# Nanobody mutations at the interface with BolA

The target is cell division protein BolA from Gammaproteobacteria.

Target sequence: MITAEDIQQRLESGIEGAQAMVRLDGNKCLVAVASAAFEGLRSVKKQQLVYACLNELIASGELHAVSMHTYTPSEWESQKKLGIPGF

Starting nanobody, numbered sequentially along the chain: QVQLVESGGGLVQAGGSLTLSCVASGRTDSIYDMGWFRQAPGKEREFVAAINWIGGSTNYADSVKGRFTISRDDAKNTVYLQMNSLKPEETAVYYCAAGLWVSRDFSPEWYDYWGQGTQVTVSS

Predicted structure:
């Protein structure tokens, strides 16, 4: 069974300098990922980087559904004060 | 805070064609999936088509494959449903839906935002 820690490690090793928060409820997963690698990228590109780390888990059925939030480091610090959606 | 507005519904004869549009506005940066559902009187809402915002892959209900085409225009935040060879049993209210989830299925639970619907009536 996949764990939140396994997913976090996949995200943090797959995206340069990433910090990730993961909530796993059965096989439904929320992820919030912050990285300087997202600076200057369009939303779809940031989402593609996160999805690339997880697509095998979705394809295999280990994850049924994933919701992804992506942040630059400054957005992350601001959003943490407001509460990360889903956390 | 996403709003979805459908348009393009109407009355069409069997065998005819119709194009539905759905314009998304508000905080659209987290939408991963947009799609169309339909609901006939006395029936449950059913999946019609979806387009993945990330990779652009499309999915269709078996009953519409080969006849319906979903597409998007990123510049306008708009999703289209081209419906060809329409059948009377496709008379329904068509709903645009948008989801914050990438999922293996197209259950309504993965769609967080819904339009008000546009009526499509296919006459014999």
């Amino acid at each position: 069974m996949i764990t939140a820690e396994d997913i976090q490690q996949r995200l943090e090793s797959g995206i340069e300098g990433a910090q990730a928060m993961v909530r796993l409820d059965g096989n439904k997963c929320l992820v919030a990922v912050a990285s300087a690698a997202f600076e200057g990228l369009r939303s779809v590109k940031k989402q593609q980087l996160v999805y690339a780390c997880l697509n095998e888990l979705i394809a295999s059925g280990e994850l049924h559904a994933v919701s992804m939030h992506t942040y630059t480091p400054s957005e992350w610090e601001s959003q943490k004060k407001l509460g990360i959606p889903g956390f | 805070q996403v709003q979805l507005v459908e348009s393009g519904g109407g009355l069409v004869q069997a065998g005819g064609s119709l194009t539905l549009s759905c314009v998304a506005s508000g905080r659209t940066d987290s939408i991963y999936d947009m799609g169309w559902f339909r609901q006939a009187p006395g029936k449950e809402r059913e999946f019609v088509a979806a387009i993945n915002w990330i990779g652009g892959s499309t999915n269709y209900a078996d009953s519409v494959k080969g006849r319906f085409t979903i597409s998007r225009d990123d510049a306008k935040n708009t999703v289209y449903l081209q419906m060809n060879s329409l059948k009377p049993e496709e008379t329904a209210v068509y709903y645009c839906a948008a989801g914050l989830w990438v999922s293996r299925d197209f259950s309504p639970e993965w769609y967080d935002y819904w339009g008000q619907g546009t009526q499509v009536t296919v006459s014999s």

All structures and binding changes here are computed predictions for each variant, not measurements.

## 1. Position 104

With R changed to N at position 104, in CDR3, the binder's predicted hold on the target is weaker. R104 hydrogen-bonds to the backbone of target I58 and A59, lies against G61 and H64, and pairs its own backbone with that of H64. The variant cannot be placed reliably on the target. Asparagine is probably too short to reach the backbone groups that arginine engages, and the starting design remains the incumbent.

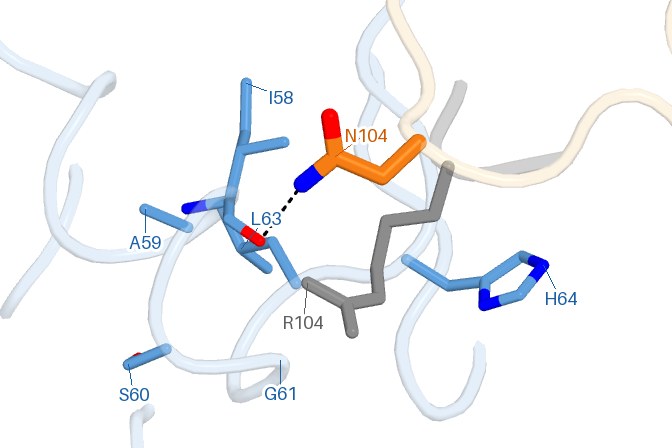
R to N at position 104 near target I58, A59, G61 and H64, with the old side chain gray, the new one orange and target residues blue. Here and below, any dashes link polar atoms that lie close in one sampled model; the text follows the consensus of the predictions, so the two can differ.

## 2. Position 32

Changing Y to S at position 32, in CDR1, raises predicted affinity far above the incumbent's. Y32 rests against target Q47 and M68 and hydrogen-bonds to the M68 backbone, whereas S32 hydrogen-bonds to Q47. Binder W101 also loses contact with target L30. A gain despite these lost contacts suggests that the rigid ring fits poorly here and that a slimmer polar group suits Q47. The mutation is carried forward.

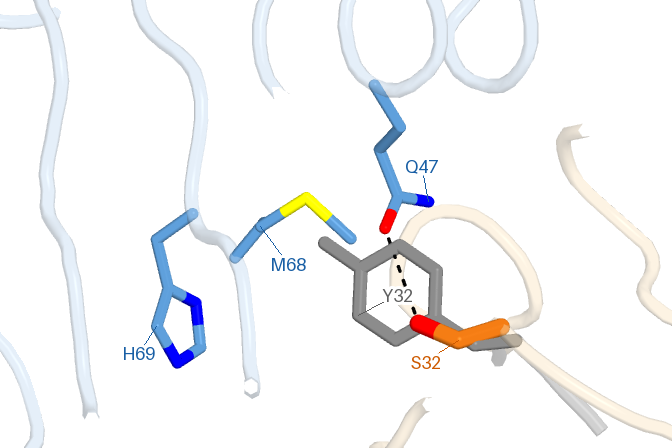
Y to S at position 32, with target Q47, M68 and H69.

## 3. Positions 52, 103, 104 and 105

Applied together, N to D at position 52, S to E at 103, R to K at 104 and D to A at 105 strongly disfavor predicted binding. N52, in CDR2, has no stable target contact, but the three CDR3 residues all hydrogen-bond to target H64, and R104 also reaches I58 and A59. No dependable complex emerges. Disruption around H64 is plausible, although no single mutation can be blamed, and the set is discarded.

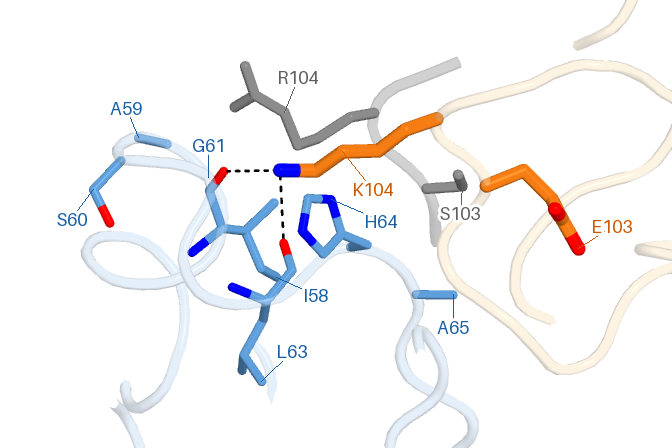
R to K at position 104 and S to E at 103, with target I58, A59, H64 and A65.

## 4. Position 102

V to D at position 102, in CDR3, makes for a much worse binder in the prediction. V102 sits against target Y51 and forms a backbone-to-backbone hydrogen bond with V66, in a target strand. The variant's binding mode is uncertain. Burying a carboxylate beside an aromatic ring would carry a desolvation cost and could unsettle the backbone pairing, so the site appears to need a nonpolar residue. V102 stays.

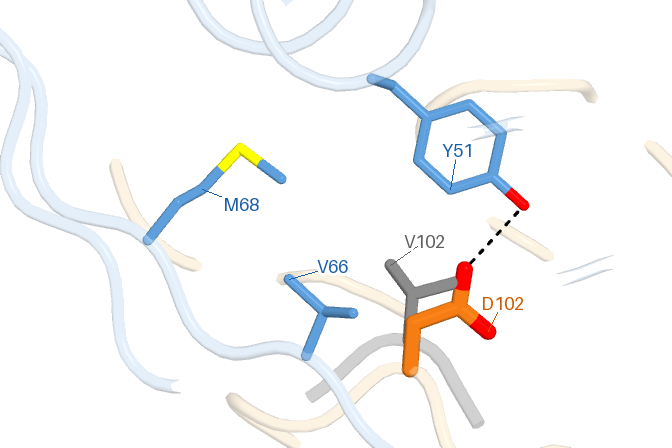
V to D at position 102, with target Y51, V66 and M68.

## 5. Position 110

With W changed to M at position 110, in CDR3, the binder is predicted to bind less tightly. W110 covers target K28, H64 and A65, while methionine only grazes A65. Binder S103 and R104 also lose their hydrogen bonds to the H64 backbone, and R104 loses contact with target G61. The broad indole therefore seems both to cover the target and to brace the neighboring stretch of CDR3. It is retained.

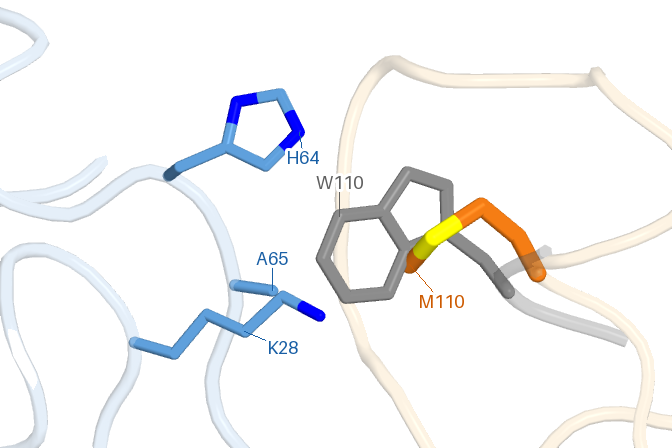
W to M at position 110, with target K28, H64 and A65.

## 6. Position 31

With I changed to T at position 31, in CDR1, the binder is expected to underperform the incumbent. I31 hydrogen-bonds through its backbone to target Q47, whereas T31 has no lasting contact with the target. Threonine has the same backbone groups, so the effect is probably indirect, through the shape of the loop. The step is not kept.

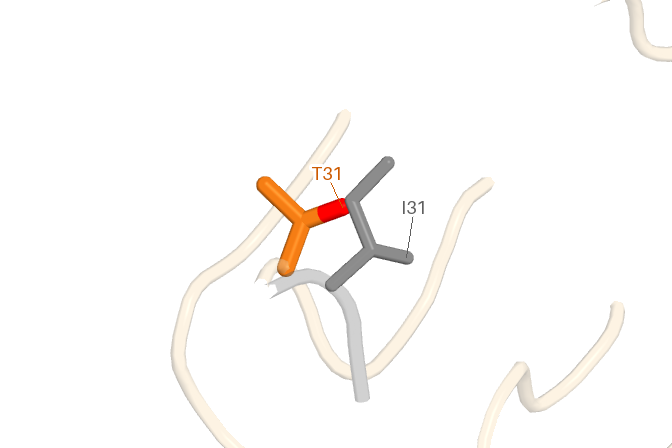
I to T at position 31, with no target residue close enough to be drawn.

## 7. Positions 31, 54, 100 and 103

In the variant combining I to N at positions 31 and 54, L to E at 100 and S to G at 103, the predicted hold on the target is much weaker. In the incumbent, I54 in CDR2 contacts target Q47, Q48, Y51 and M68. The backbones of I31, I54 and L100 bond to target Q47, Q48 and S67, respectively, and S103 engages H64 and A65. The variant has no reliable docked position. Lost nonpolar surface and a looser CDR3 may both contribute, but the step cannot separate them. The incumbent stands.

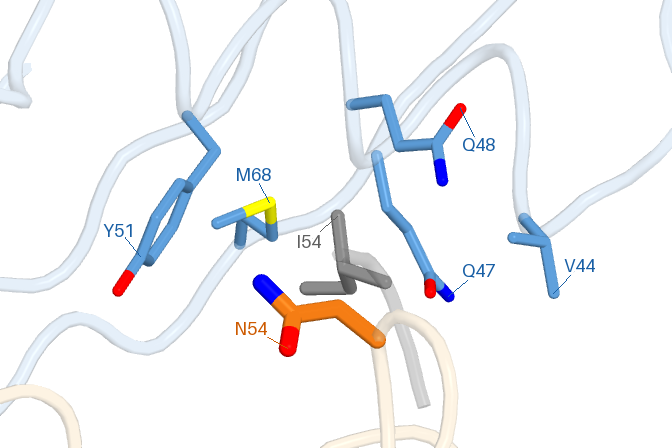
I to N at position 54, with target V44, Q47, Q48, Y51 and M68.

## 8. Position 54

Changing I to P at position 54 lifts predicted affinity above the incumbent's. Proline keeps the contacts with target Q47, Y51 and M68 but gives up those with Q48, including the backbone hydrogen bond. Elsewhere, binder framework residue D74 meets target V44, and W101 regains target L30. The compact ring may stiffen CDR2 and let the binder settle better against the target helix. P54 joins S32 in the incumbent.

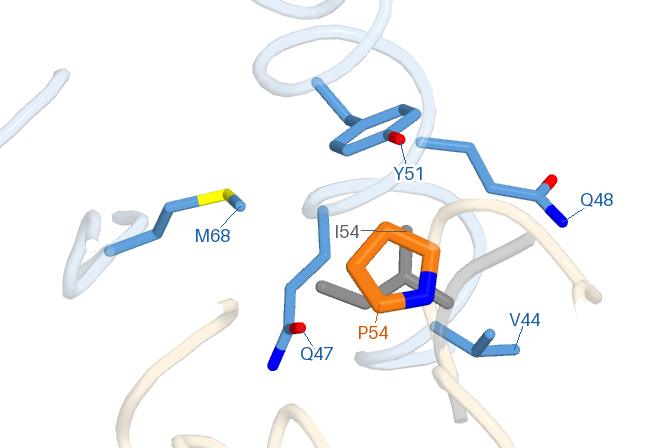
I to P at position 54, with target V44, Q47, Q48, Y51 and M68.

## 9. Position 52

Applied to the incumbent, N to F at position 52 strongly disfavors predicted binding. N52 makes only glancing contact with target Y51, yet the phenylalanine variant cannot be positioned with confidence. So marginal a contact does not explain a loss this large, and an effect on CDR2 conformation in this background is only a possibility. The mutation is dropped.

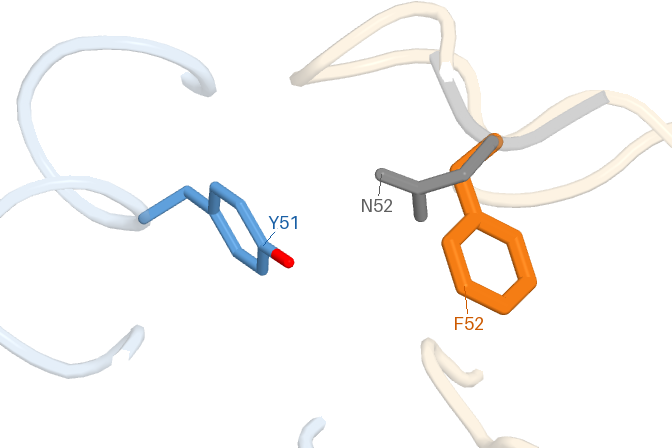
N to F at position 52, with target Y51.

## 10. Positions 31, 52, 55 and 102

Combining I to P at position 31, N to F at 52, G to Y at 55 and V to F at 102 makes for a far worse predicted binder. F52 and Y55 press against target Y51, which their predecessors only brush, and Y55 also bonds to the Q48 backbone. F102 keeps Y51 and the pairing with V66 but trades target M68 for I58. P31 preserves the backbone bond to target Q47.

Hydrogen bonds also shift around these sites. Binder D29 loses its backbone bonds to target S43 and Q47, S32 switches from Q47 to Y51, and the backbones of binder S30 and P54 gain bonds to Q47 and Q48, respectively. The added rings may crowd Y51 and displace CDR1. None of the mutations is kept.

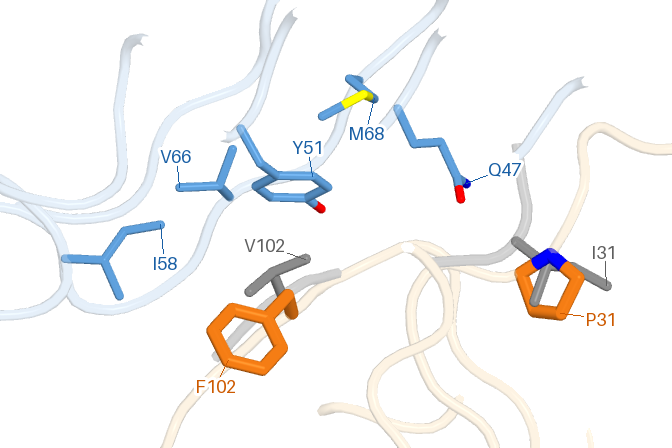
V to F at position 102 and I to P at 31, with target Q47, Y51, I58, V66 and M68.

## 11. Position 54

With P changed to W at position 54, the binder is predicted to bind less tightly. Tryptophan contacts target Q47, Y51 and M68, as proline does, and adds hydrogen bonds to Q47 and, through its backbone, Q48. Binder W101, however, loses target L30. The new bonds apparently fail to offset the greater bulk or the loss of proline's rigidity, and P54 stays.

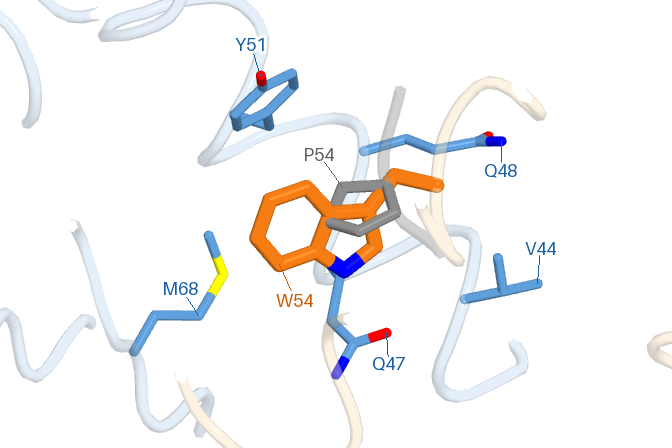
P to W at position 54, with target V44, Q47, Q48, Y51 and M68.

## 12. Position 30

With S changed to A at position 30, in CDR1, the binder is expected to roughly match the incumbent. The hydrogen bond from S30 to target H69 gives way to faint contacts with S43, Q47, M68 and H69. That bond seems to contribute little, perhaps because water can satisfy both partners. The incumbent is unchanged.

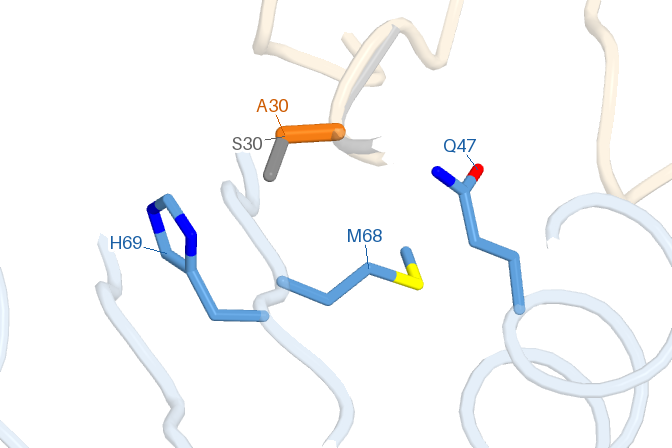
S to A at position 30, with target Q47, M68 and H69.

## 13. Position 105

In the variant with D changed to F at position 105, the predicted hold on the target is much weaker. D105 both touches and hydrogen-bonds to target H64, and phenylalanine keeps only the touch. Binder W110 also loses H64, and S103 loses target A65. A small hydrogen-bond acceptor seems to suit the histidine, while the ring may push neighboring residues away. D105 is retained.

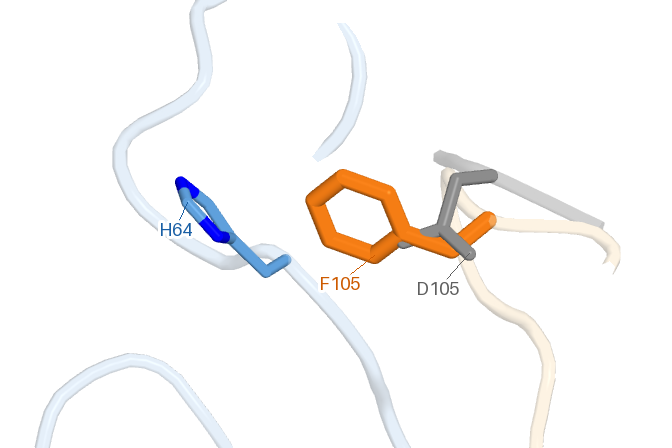
D to F at position 105, with target H64.

## 14. Positions 29, 32, 55 and 105

Changing D to Y at position 29, S to R at 32, G to A at 55 and D to I at 105 sinks predicted affinity far below the incumbent's. Beforehand, the D29 backbone bonds to target S43 and Q47, S32 bonds to Q47, G55 skims Y51 and D105 bonds to H64. No trustworthy arrangement is found for the variant. Isoleucine cannot supply the side-chain bond to H64, which echoes step 13, but any of the mutations could contribute. All are discarded.

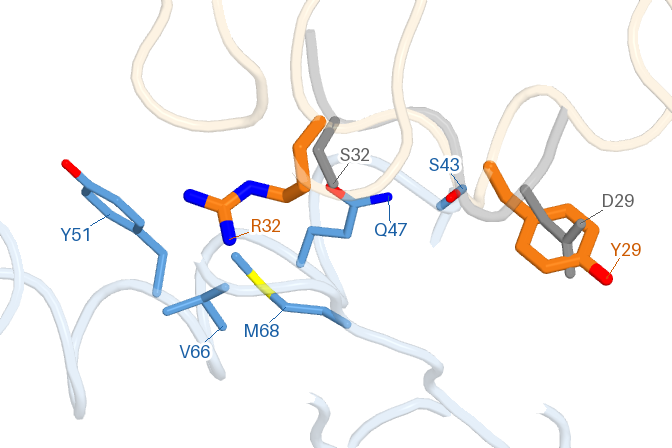
D to Y at position 29 and S to R at 32, overlaid on the earlier design's pose, with target S43, Q47, Y51 and M68.

## 15. Positions 30, 32, 52 and 100

Applied together, S to I at position 30, S to Q at 32, N to Y at 52 and L to G at 100 strongly favor predicted binding. Q32 exchanges serine's bond to target Q47 for one to the M68 backbone and lies along Q47, S67 and M68. I30 gives up the bond to target H69 and makes no persistent contact. Y52 lightly meets target Y51 and I58, and G100 keeps the backbone bond to S67.

Glutamine may offer tyrosine's reach without its rigid ring, but the gain belongs to the set as a whole. The presence of Y52 also shows that step 9 does not exclude every aromatic residue there. This variant becomes the incumbent.

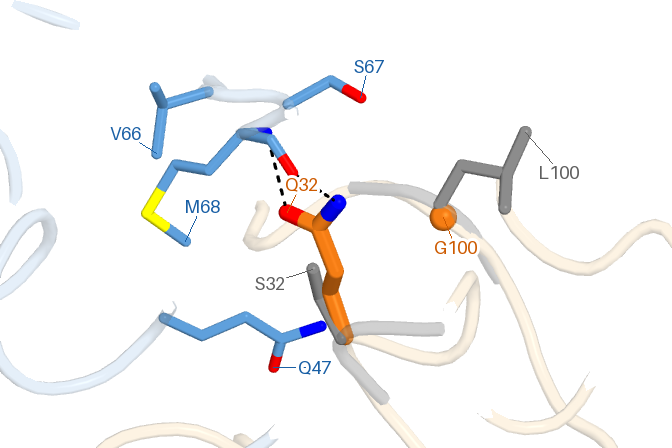
S to Q at position 32 and L to G at 100, with target Q47, V66, S67 and M68.

## 16. Position 29

D to Y at position 29, on its own, makes for a worse binder in the prediction. Both residues hydrogen-bond to target Q47 through the backbone, so the contacts do not account for the decline. D29 stays.

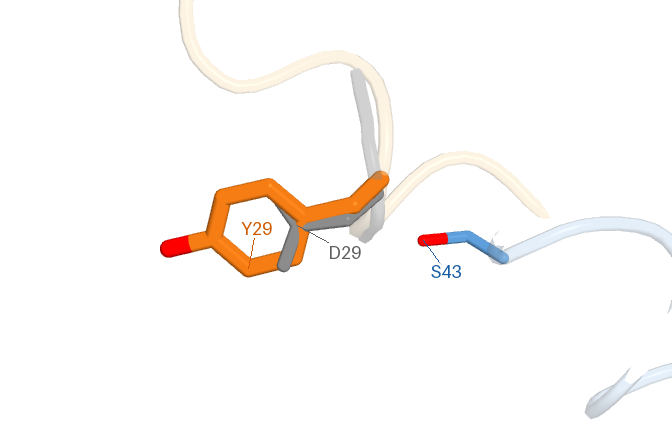
D to Y at position 29, with target S43.

## 17. Position 29

With D changed to V at position 29, the binder is predicted to bind far less tightly. D29 reaches target Q47 through its backbone, and the valine variant yields no credible complex. Taken with step 16, this suggests that aspartate helps CDR1 adopt its binding shape in a way that more hydrophobic residues do not. The mutation is rejected.

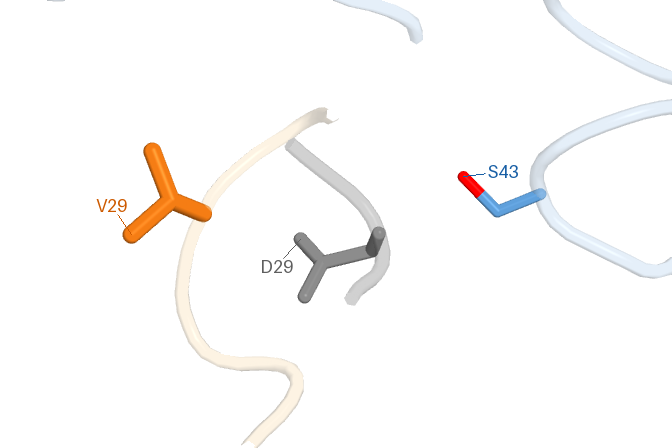
D to V at position 29, overlaid on the earlier design's pose, with target S43.

## 18. Position 104

With R changed to L at position 104, the binder is expected to fall far short of the incumbent. R104 still bonds to the backbone of target I58, A59 and H64 and lies against I58, G61 and H64. The variant's placement is unresolved. Leucine is shorter and has no side-chain donors, so together with step 1 the result suggests a need for both length and hydrogen bonding. R104 is retained.

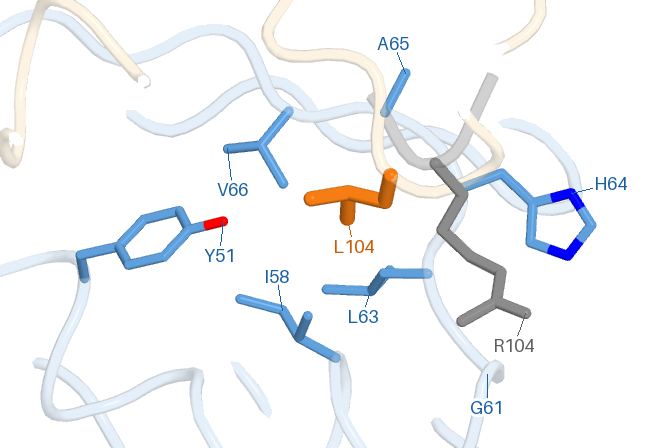
R to L at position 104, with target I58, G61, L63 and H64.

## 19. Positions 30, 32, 52 and 54

In the variant combining I to S at position 30, Q to Y at 32, Y to N at 52 and P to I at 54, the predicted hold on the target is much weaker. Y32 reproduces glutamine's contacts, and I54 matches proline's while adding a backbone bond to target Q48. S30 grazes target Q47, and N52 loses the light contacts with Y51 and I58. Elsewhere, binder I31 loses its bond to target Q47, D74 its salt bridge with R42, and W101 its contact with K28.

The cost may lie in how the whole binder sits. Because this variant is the starting design plus G100, glycine alone does not reproduce the accumulated gain. The incumbent stands.

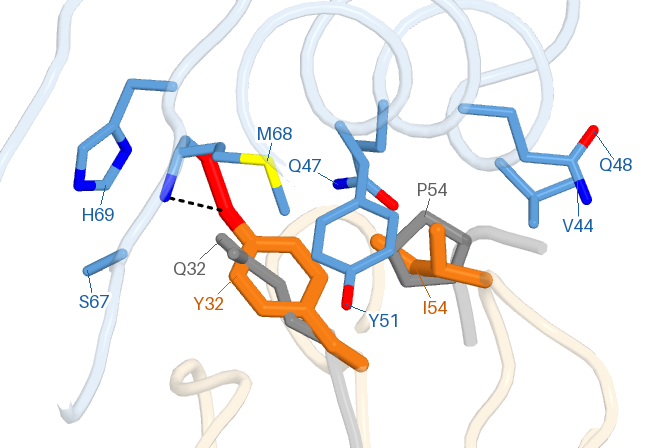
Q to Y at position 32 and P to I at 54, with target Q47, Q48, Y51, S67 and M68.

## Final design and target preferences

The best design comes from step 15 and is predicted to bind far better than the start, with a confidently modelled interface. It carries S to I at position 30, Y to Q at 32, N to Y at 52, I to P at 54 and L to G at 100.

Final sequence: QVQLVESGGGLVQAGGSLTLSCVASGRTDIIQDMGWFRQAPGKEREFVAAIYWPGGSTNYADSVKGRFTISRDDAKNTVYLQMNSLKPEETAVYYCAAGGWVSRDFSPEWYDYWGQGTQVTVSS

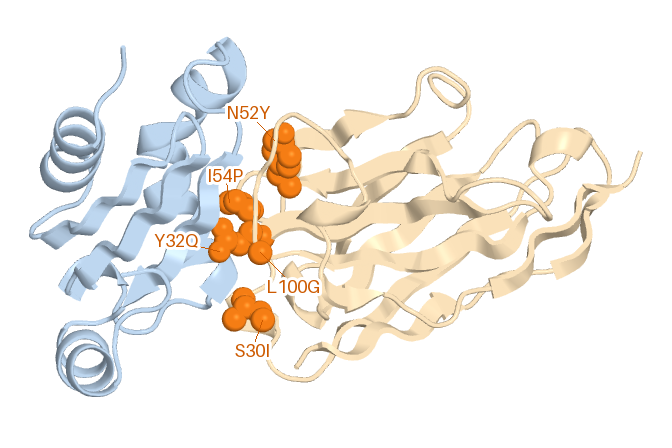
The whole final complex, with the target pale blue, the binder pale orange and side chains that differ from the start as orange spheres.

Along the target's 64–68 segment, the predictions favor a CDR3 that combines backbone bonding with nonpolar cover. Binder G100 bonds to S67, V102 pairs with V66 while resting against Y51, and W101, which is never varied, covers K28 and A65 to S67. Around target H64, they favor arginine's long donor side chain at 104 to reach I58 and A59, a small acceptor at 105 and a broad aromatic at 110.

At the target helix bearing Q47 and Y51, they favor compact proline at 54 and a nonaromatic polar residue at 32: serine alone, or glutamine alongside I30, Y52 and G100. Binder D29 and I31 are best preserved, although both bond to Q47 only through the backbone. Binder W53 and D74 contact target V44, and D74 pairs with R42, but neither is tested. Position 30 appears tolerant.

The predictions disfavor a negative charge at 102, shorter residues at 104, hydrophobic replacements at 29 or 105, tryptophan at 54 and several new rings at once around target Y51. Added contacts do not by themselves improve predicted binding, especially when established ones are lost elsewhere.